Target, a DKNYY family protein from Bacteroidota: MKLVSKLLFFSATSFFLKSCNQTNEKNTLHNKSIKTGKSQFAANDIFLAKHSDSCNCSAEFESKDSIKLVHIKNQFYKSKTGHLYEKTEAQREINGHLKEIEYFNGSFSQDVDPLTFEPLDGWYAKDKNYIYYYRPVSGGMQISKLDKADNKTFKILPGQYKYGADKNYFYDGTEIIDDFVPNKTNFKLNSKGQIFEMECNQRKYKFELVN

Starting minibinder: MKRFAGLKGFIKEMVDSLDKEQKESLAGYLEELLEKVKSDDGKTLGEYIDKFFEDLGKVVASTMPRKLAKKVKFISSNEQLIDLIELIIEELKS

Here is the predicted structure of the unmutated complex.
């Protein structure tokens, strides 16, 4: 028997003014191609050419190479010029042996409020101001701000990892899923409570089965 | 084989959160990926690592795959990735 469930949590917040035909905007943040008369350098490309923190440009460094950082909260540190770093630990092969090292990642989103940042389940995170898509990639983590997400109502969809919703929109990663309005959308859940389909009016969206 | 032995406890904690069907699904995804990495089917290391974390993310909904990504950010060869995948598969089947 298919488990057909209404998204009562979102339906109970049916104060939305949106319709199923809302268009979203594309957000191209942290593009290595900087525009106005500029080199196409990403911040870390520039910083790899210089070891010093004097320009507030370091993409990352190991703790033994210390620049002066001030601890803010949890994993978050700032340089004297205000650049945000995330302290992490990793395995690195040195002379054929894996060693655990401590490093500071300066490529982290500078919009993050280190006092209130918290990871959500799956590939999302939040702070007092924003929702972030915060996912694993080659080389560590990638983080992107969801400019339109309402951080007070945002939740990851049931049983999913890269899909979320707030009171206004559904998200696939960072992208708004057009034509679906949370207060007018019904879900279908499998026997494990995982969403596999949603329908708004006569439009259907099928989620990737995660099993 | 012993390259990531220091991560065994972390990996066990991550895997222990899964039910039997989830473990079987993840093992299947990772065995398929492992075969592709070993045969070197023309993808870059970065592409293999991204697929690896997508496969983890499909099954493990917690924050632990992201913590793992930080711990293994310096993987720099297919051999290192193979060792990590094999350790996880071993734990899934134990």
């Amino acid at each position: 028997m298919k488990l057909v469930s209404k998204l009562l949590f979102f339906s109970a917040t049916s104060f939305f003014l949106k319709s199923c035909n809302q268009t979203n905007e594309k957000n191209t943040l942290h593009n290595k191609s900087i525009k106005t008369g500029k080199s196409q350098f990403a911040a870390n490309d520039i910083f790899l050419a210089k070891h010093s923190d004097s320009c507030n440009c370091s993409a990352e460094f190991e703790s033994k190479d210390s620049i002066k950082l001030v601890h803010i909260k949890n994993q978050f540190y700032k340089s004297k010029t205000g650049h945000l770093y995330e302290k992490t630990e990793a395995q690195r092969e040195i002379n054929g042996h894996l060693k655990e090292i401590e490093y500071f990642n300066g490529s982290f989103s500078q919009d993050v409020d280190p006092l209130t940042f918290e990871p959500l389940d799956g590939w999302y995170a939040k702070d007092k101001n924003y929702i972030y898509y915060y996912r694993p990639v080659s080389g560590g983590m990638q983080i992107s701000k969801l400019d339109k997400a309402d951080n007070k109502t945002f939740k990851i969809l049931p049983g999913q990892y890269k899909y979320g919703a707030d009171k206004n929109y559904f998200y696939d990663g960072t992208e708004i899923i057009d034509d679906f309005v949370p207060n007018k959308t019904n879900f279908k859940l499998n026997s494990k409570g995982q969403i596999f389909e949603m329908e708004c009016n006569q439009r259907k969206y099928k989620f990737e089965l995660v099993n | 084989m012993k390259r990531f032995a220091g991560l065994k406890g972390f990996i066990k904690e991550m895997v222990d959160s899964l039910d039997k069907e989830q473990k079987e699904s993840l093992a299947g995804y990772l065995e398929e990926l492992l075969e592709k990495v070993k045969s070197d089917d023309g993808k870059t290391l970065g592409e293999y690592i991204d697929k690896f974390f997508e496969d983890l993310g499909k099954v493990v909904a917690s924050t632990m795959p992201r913590k793992l990504a930080k711990k293994v950010k310096f993987i720099s060869s297919n051999e290192q990735l193979i060792d990590l995948i094999e350790l996880i598969i071993e734990e899934l089947k134990s």

None of these binders has been made or tested; all structures and binding effects are computed predictions.

## Mutant F74L

Binder F74, in a loop, rests against target A90, R92 and I101. The predicted annotation for F74L is strongly affinity-reducing. Leucine keeps A90 and R92 but trades I101 for Y103. The pose shifts, and binder K73 and Q80 lose hydrogen bonds. This patch probably needs the broad face of an aromatic ring.

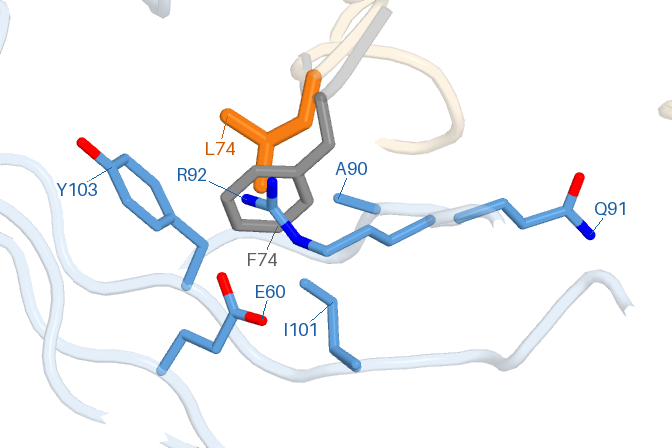
F74L near target A90, R92, I101 and Y103, with the old binder laid onto the new pose, the old side chain gray, the new one orange and target residues blue. Each close-up shows one of several predicted models, with close polar atoms joined by dashes; the text follows the consensus of the predictions, so the two can differ.

## Mutant G57M

Binder G57, in helix 3, only grazes target W123 and Y161. The G57M variant's predicted affinity decreases. Methionine reaches both rings and G122, but binder A61 and R66 lose hydrogen bonds to the target backbone at G122 and Y134. The long side chain likely crowds its neighbors out of position.

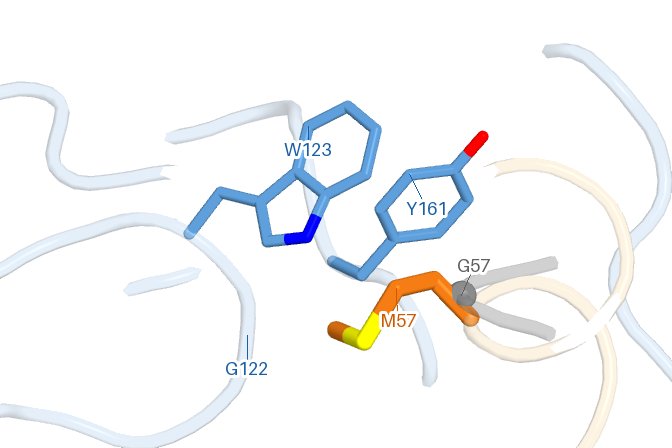
G57M with target G122, W123 and Y161.

## Mutant G57A

The same glycine, just brushing target W123 and Y161, becomes alanine. Predicted affinity improves over the baseline, and G57A is carried forward. Alanine settles against both rings, while binder S25 loses contact with target N211. A methyl group seems to fill the gap without crowding, and alanine also favors a helix more than glycine does.

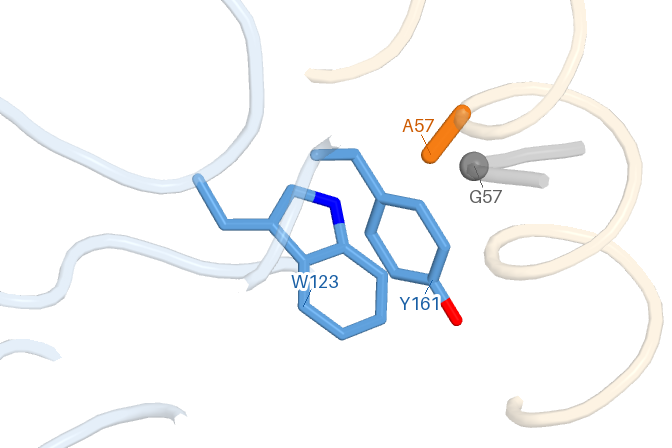
G57A with target W123 and Y161.

## Mutant R66M

Binder R66, in helix 4, hydrogen-bonds to the target backbone at L120, G122, Y124 and Y134, and lies against W123, Y134, P136 and M141. R66M is predicted to be affinity-reducing. Methionine retains only Y134 and M141, and the pose moves. It mimics arginine's nonpolar stem but lacks the hydrogen-bond donors that probably anchor this position.

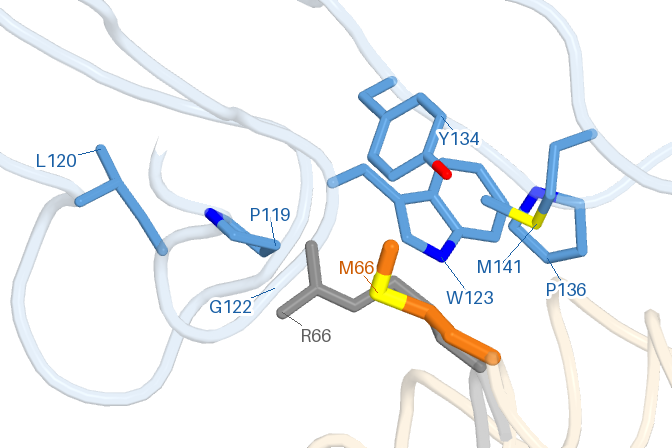
R66M with target L120, G122, W123, Y134, P136 and M141.

## Mutant Q80N

Binder Q80, in helix 5, makes only marginal contact with target E93 in the baseline. The Q80N variant's predicted affinity falls sharply. The shorter asparagine has no lasting target contact. Reach may matter, but so small a contact change does not explain so large a drop.

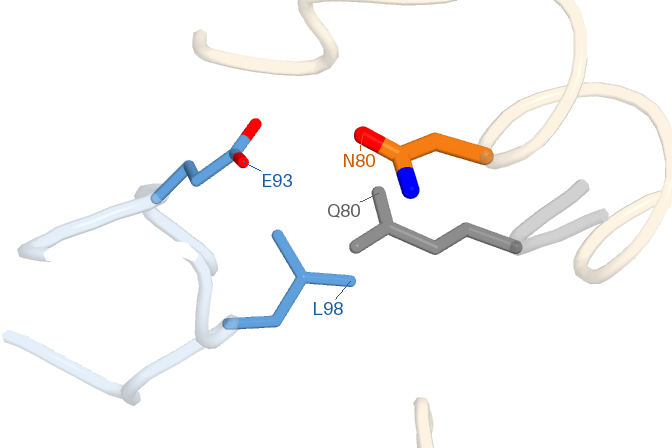
Q80N with target E93 and L98.

## Mutant A69L

Binder A69, in helix 4, sits against target P136. With A69L, predicted affinity is far below the baseline. Leucine finds no stable partner, and the pose shifts. Binder F4 leaves target Q91 and L98, and binder K71 loses its backbone hydrogen bond with Q91. The space beside P136 appears too tight for leucine.

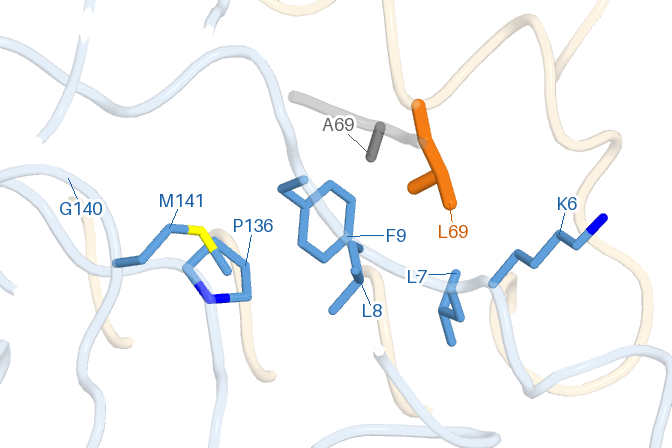
A69L with target P136, G140 and M141.

## Mutant P65Q

Binder P65, in helix 4, has no persistent contact with the target. The predicted annotation for P65Q is affinity-enhancing, so it joins G57A in the baseline. Glutamine hydrogen-bonds to target W123. The pose adjusts, bringing binder D50 against target V137 and binder R66 against P119. The gain may come from the new bond, from releasing proline's backbone constraint, or both.

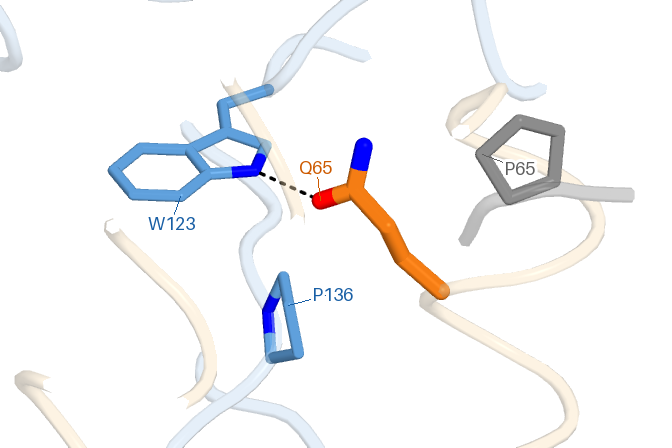
P65Q with target W123 and P136.

## Mutant A69K

Binder A69, still resting on target P136, becomes lysine. The A69K variant's predicted affinity decreases steeply. Lysine touches P136 and G140 and hydrogen-bonds to the backbone of V137 and S138. However, the pose shifts, binder R3 and F4 lose their target contacts, and binder E54 approaches the like-charged target E208. As with leucine, extra bulk here seems to dislodge distant parts of the interface.

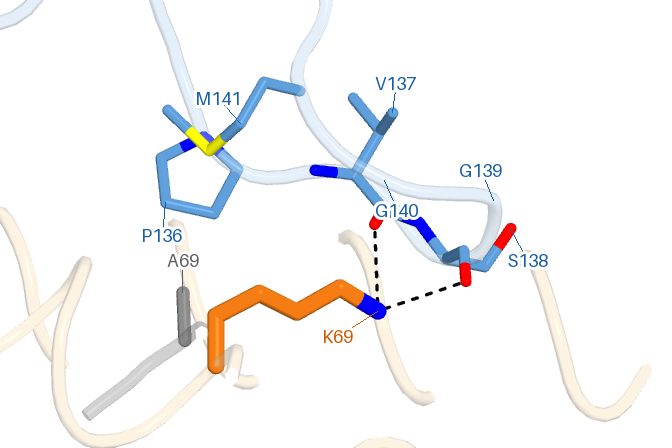
A69K with target P136, V137, S138 and G140.

## Mutant E54Y

Binder E54, in helix 3, leans on target W123 and forms a salt bridge with R135. E54Y retains the baseline's predicted affinity and is not carried forward. Tyrosine contacts W123, R135 and K162. Binder D50 gives up its previous contacts and takes over the salt bridge to R135, which may offset the missing glutamate.

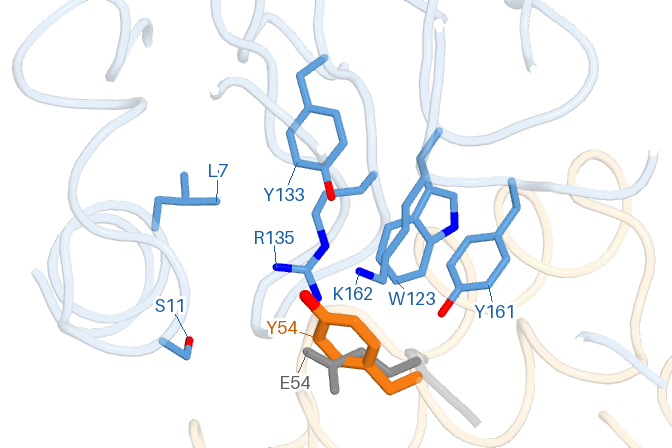
E54Y with target W123, R135 and K162.

## Mutant R66W

In this baseline, binder R66 contacts target P119, Y134 and M141 and hydrogen-bonds to the L120 backbone. R66W is predicted to be affinity-reducing. Tryptophan keeps the nonpolar contacts but bonds to the Y134 backbone instead. Binder F53, K70 and K71 lose contacts with target V137, E86 and E89, respectively. Both replacements at 66 forfeit the L120 bond, suggesting that nonpolar contact cannot substitute for arginine's long polar reach.

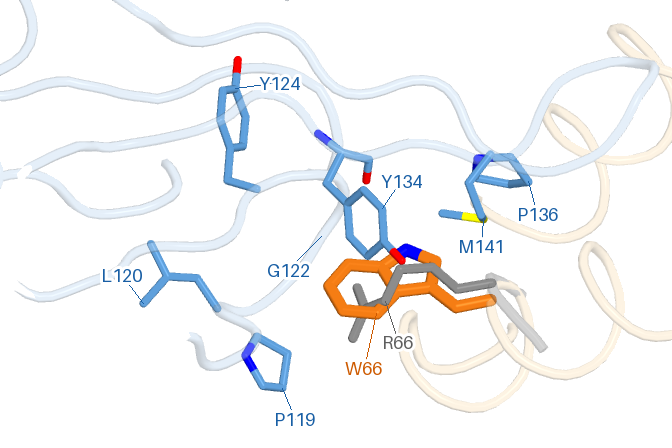
R66W with target P119, L120, Y134 and M141.

## Mutant K73R

Binder K73, in a loop, forms a salt bridge with target D45 and lies along Y103 and G139. The K73R variant's predicted affinity is maintained, and the baseline stays. Arginine keeps Y103 and G139, pairs with target E60 instead of D45, and hydrogen-bonds to the G139 backbone. Either long, positive side chain apparently finds an acidic partner here.

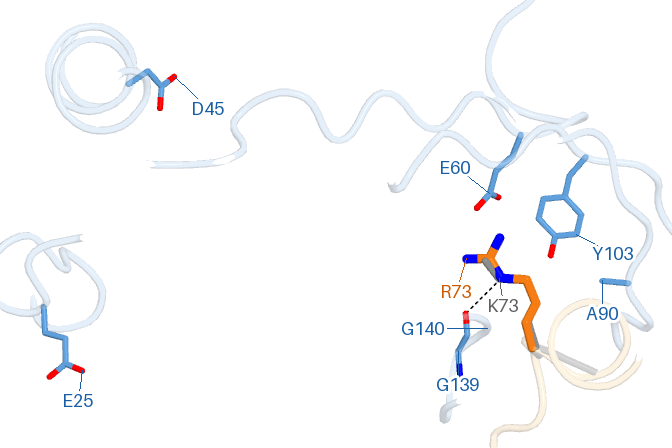
K73R with target D45, E60, Y103 and G139.

## Mutant E54I

Binder E54, which contacts target W123 and pairs with R135, becomes isoleucine. Predicted affinity stays level with the baseline, and E54I is not adopted. Isoleucine only skims W123, R135 and Y161. Binder D50 again exchanges its earlier contacts for a salt bridge with R135, so the glutamate seems dispensable when a neighboring acid can step in.

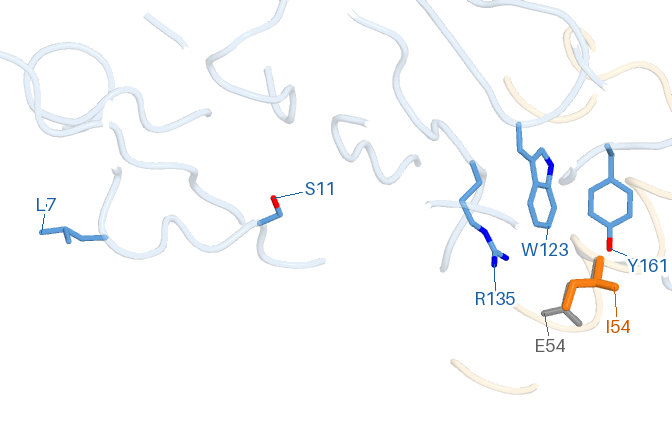
E54I with target W123, R135 and Y161.

## Mutant K70N

Binder K70, in helix 4, touches target E86, T88 and M141, forms a salt bridge with E86, and hydrogen-bonds through its backbone to Y103. The predicted annotation for K70N is affinity-neutral, leaving the baseline unchanged. Asparagine keeps only T88, and binder F74 loses target I101. Binder K71 gains a salt bridge with target E100, which may compensate.

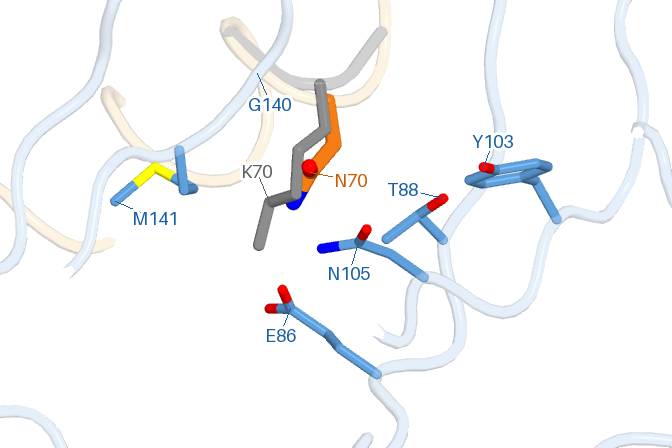
K70N with target E86, T88, Y103 and M141.

## Mutant Y29W

Binder Y29, in helix 2, has only glancing contact with target N211. The Y29W variant's predicted affinity is essentially unchanged, and tyrosine stays. Tryptophan meets N211 just as lightly. The position is probably too peripheral for a larger ring to help.

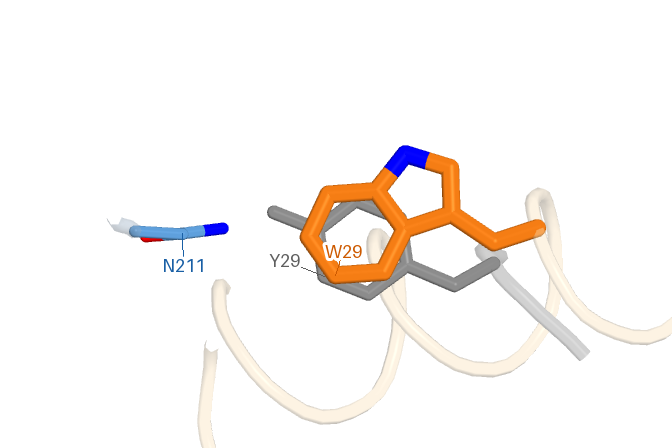
Y29W with target N211.

## Mutant D50K

Binder D50, in helix 3, touches target V137, hydrogen-bonds to the S138 backbone, and bonds through its own backbone to R135. D50K leaves predicted affinity greatly diminished versus the baseline. Lysine merely lies against R135, and the pose shifts. Despite new contacts along target S138 to G140, binder E54 loses its salt bridge to R135, and binder R3 and L7 detach. A positive charge beside that arginine is the likely problem.

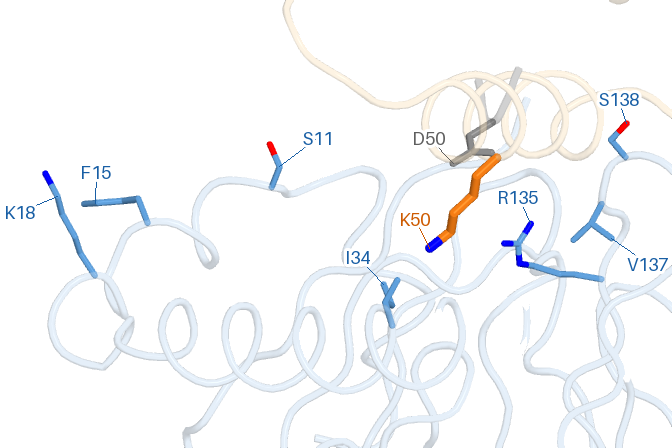
D50K with target R135, V137 and S138.

## Mutant K71Q

Binder K71, in helix 4, forms a salt bridge with target E89 and a backbone-to-backbone hydrogen bond with Q91. K71Q is predicted to be affinity-neutral and is not kept. Glutamine preserves the backbone bond, rests against E89 and adds a hydrogen bond to Q91, plausibly making up for the lost charge pair.

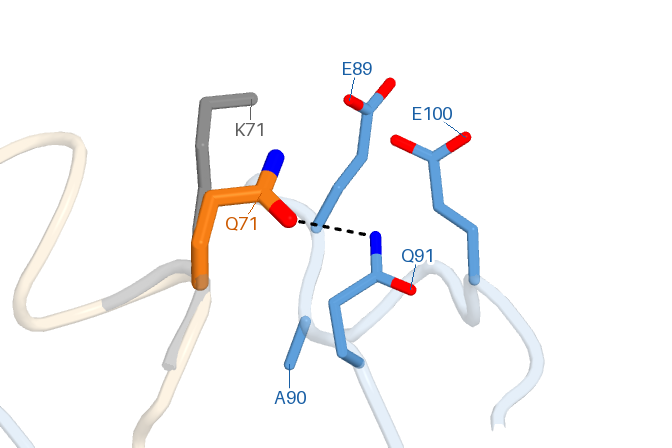
K71Q with target E89 and Q91.

## The overall best design

The best design carries G57A and P65Q. Its predicted binding is far better than the starting design's, and its interface is modelled with confidence.

Final sequence: MKRFAGLKGFIKEMVDSLDKEQKESLAGYLEELLEKVKSDDGKTLGEYIDKFFEDLAKVVASTMQRKLAKKVKFISSNEQLIDLIELIIEELKS

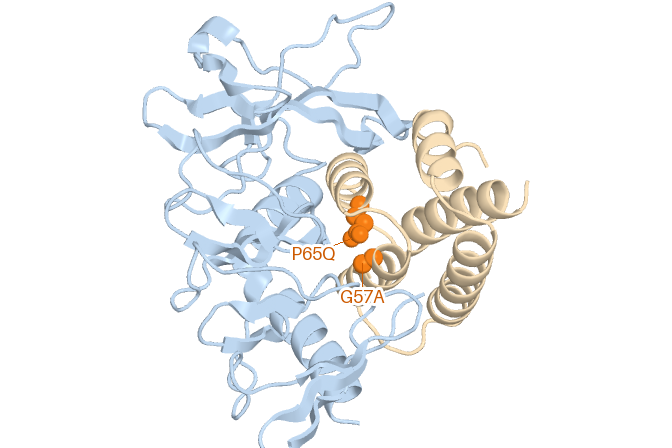
The final complex, with the target pale blue, the binder pale orange and the side chains that differ from the start as orange spheres.

## What the target wants

The predictions favor close-fitting small residues where helices 3 and 4 meet the target: alanine at binder 57 against target W123 and Y161, and alanine at binder 69 against target P136. They favor glutamine at 65 to hydrogen-bond with target W123, arginine at 66 to reach the target backbone at L120, and aspartate at 50 near target R135 and S138. Binder 74 does best with phenylalanine over target A90, R92 and I101. Glutamine is preferred at 80, near target E93, though the reason is unclear.

Binder 73 accepts lysine or arginine, and positions 29, 54, 70 and 71 tolerate the replacements tried, with no predicted gain. The predictions argue against bulk at 57 or 69, nonpolar replacements at 66, positive charge at 50, and smaller side chains at 74 or 80. New local contacts offer little when the rest of the interface is displaced to make them.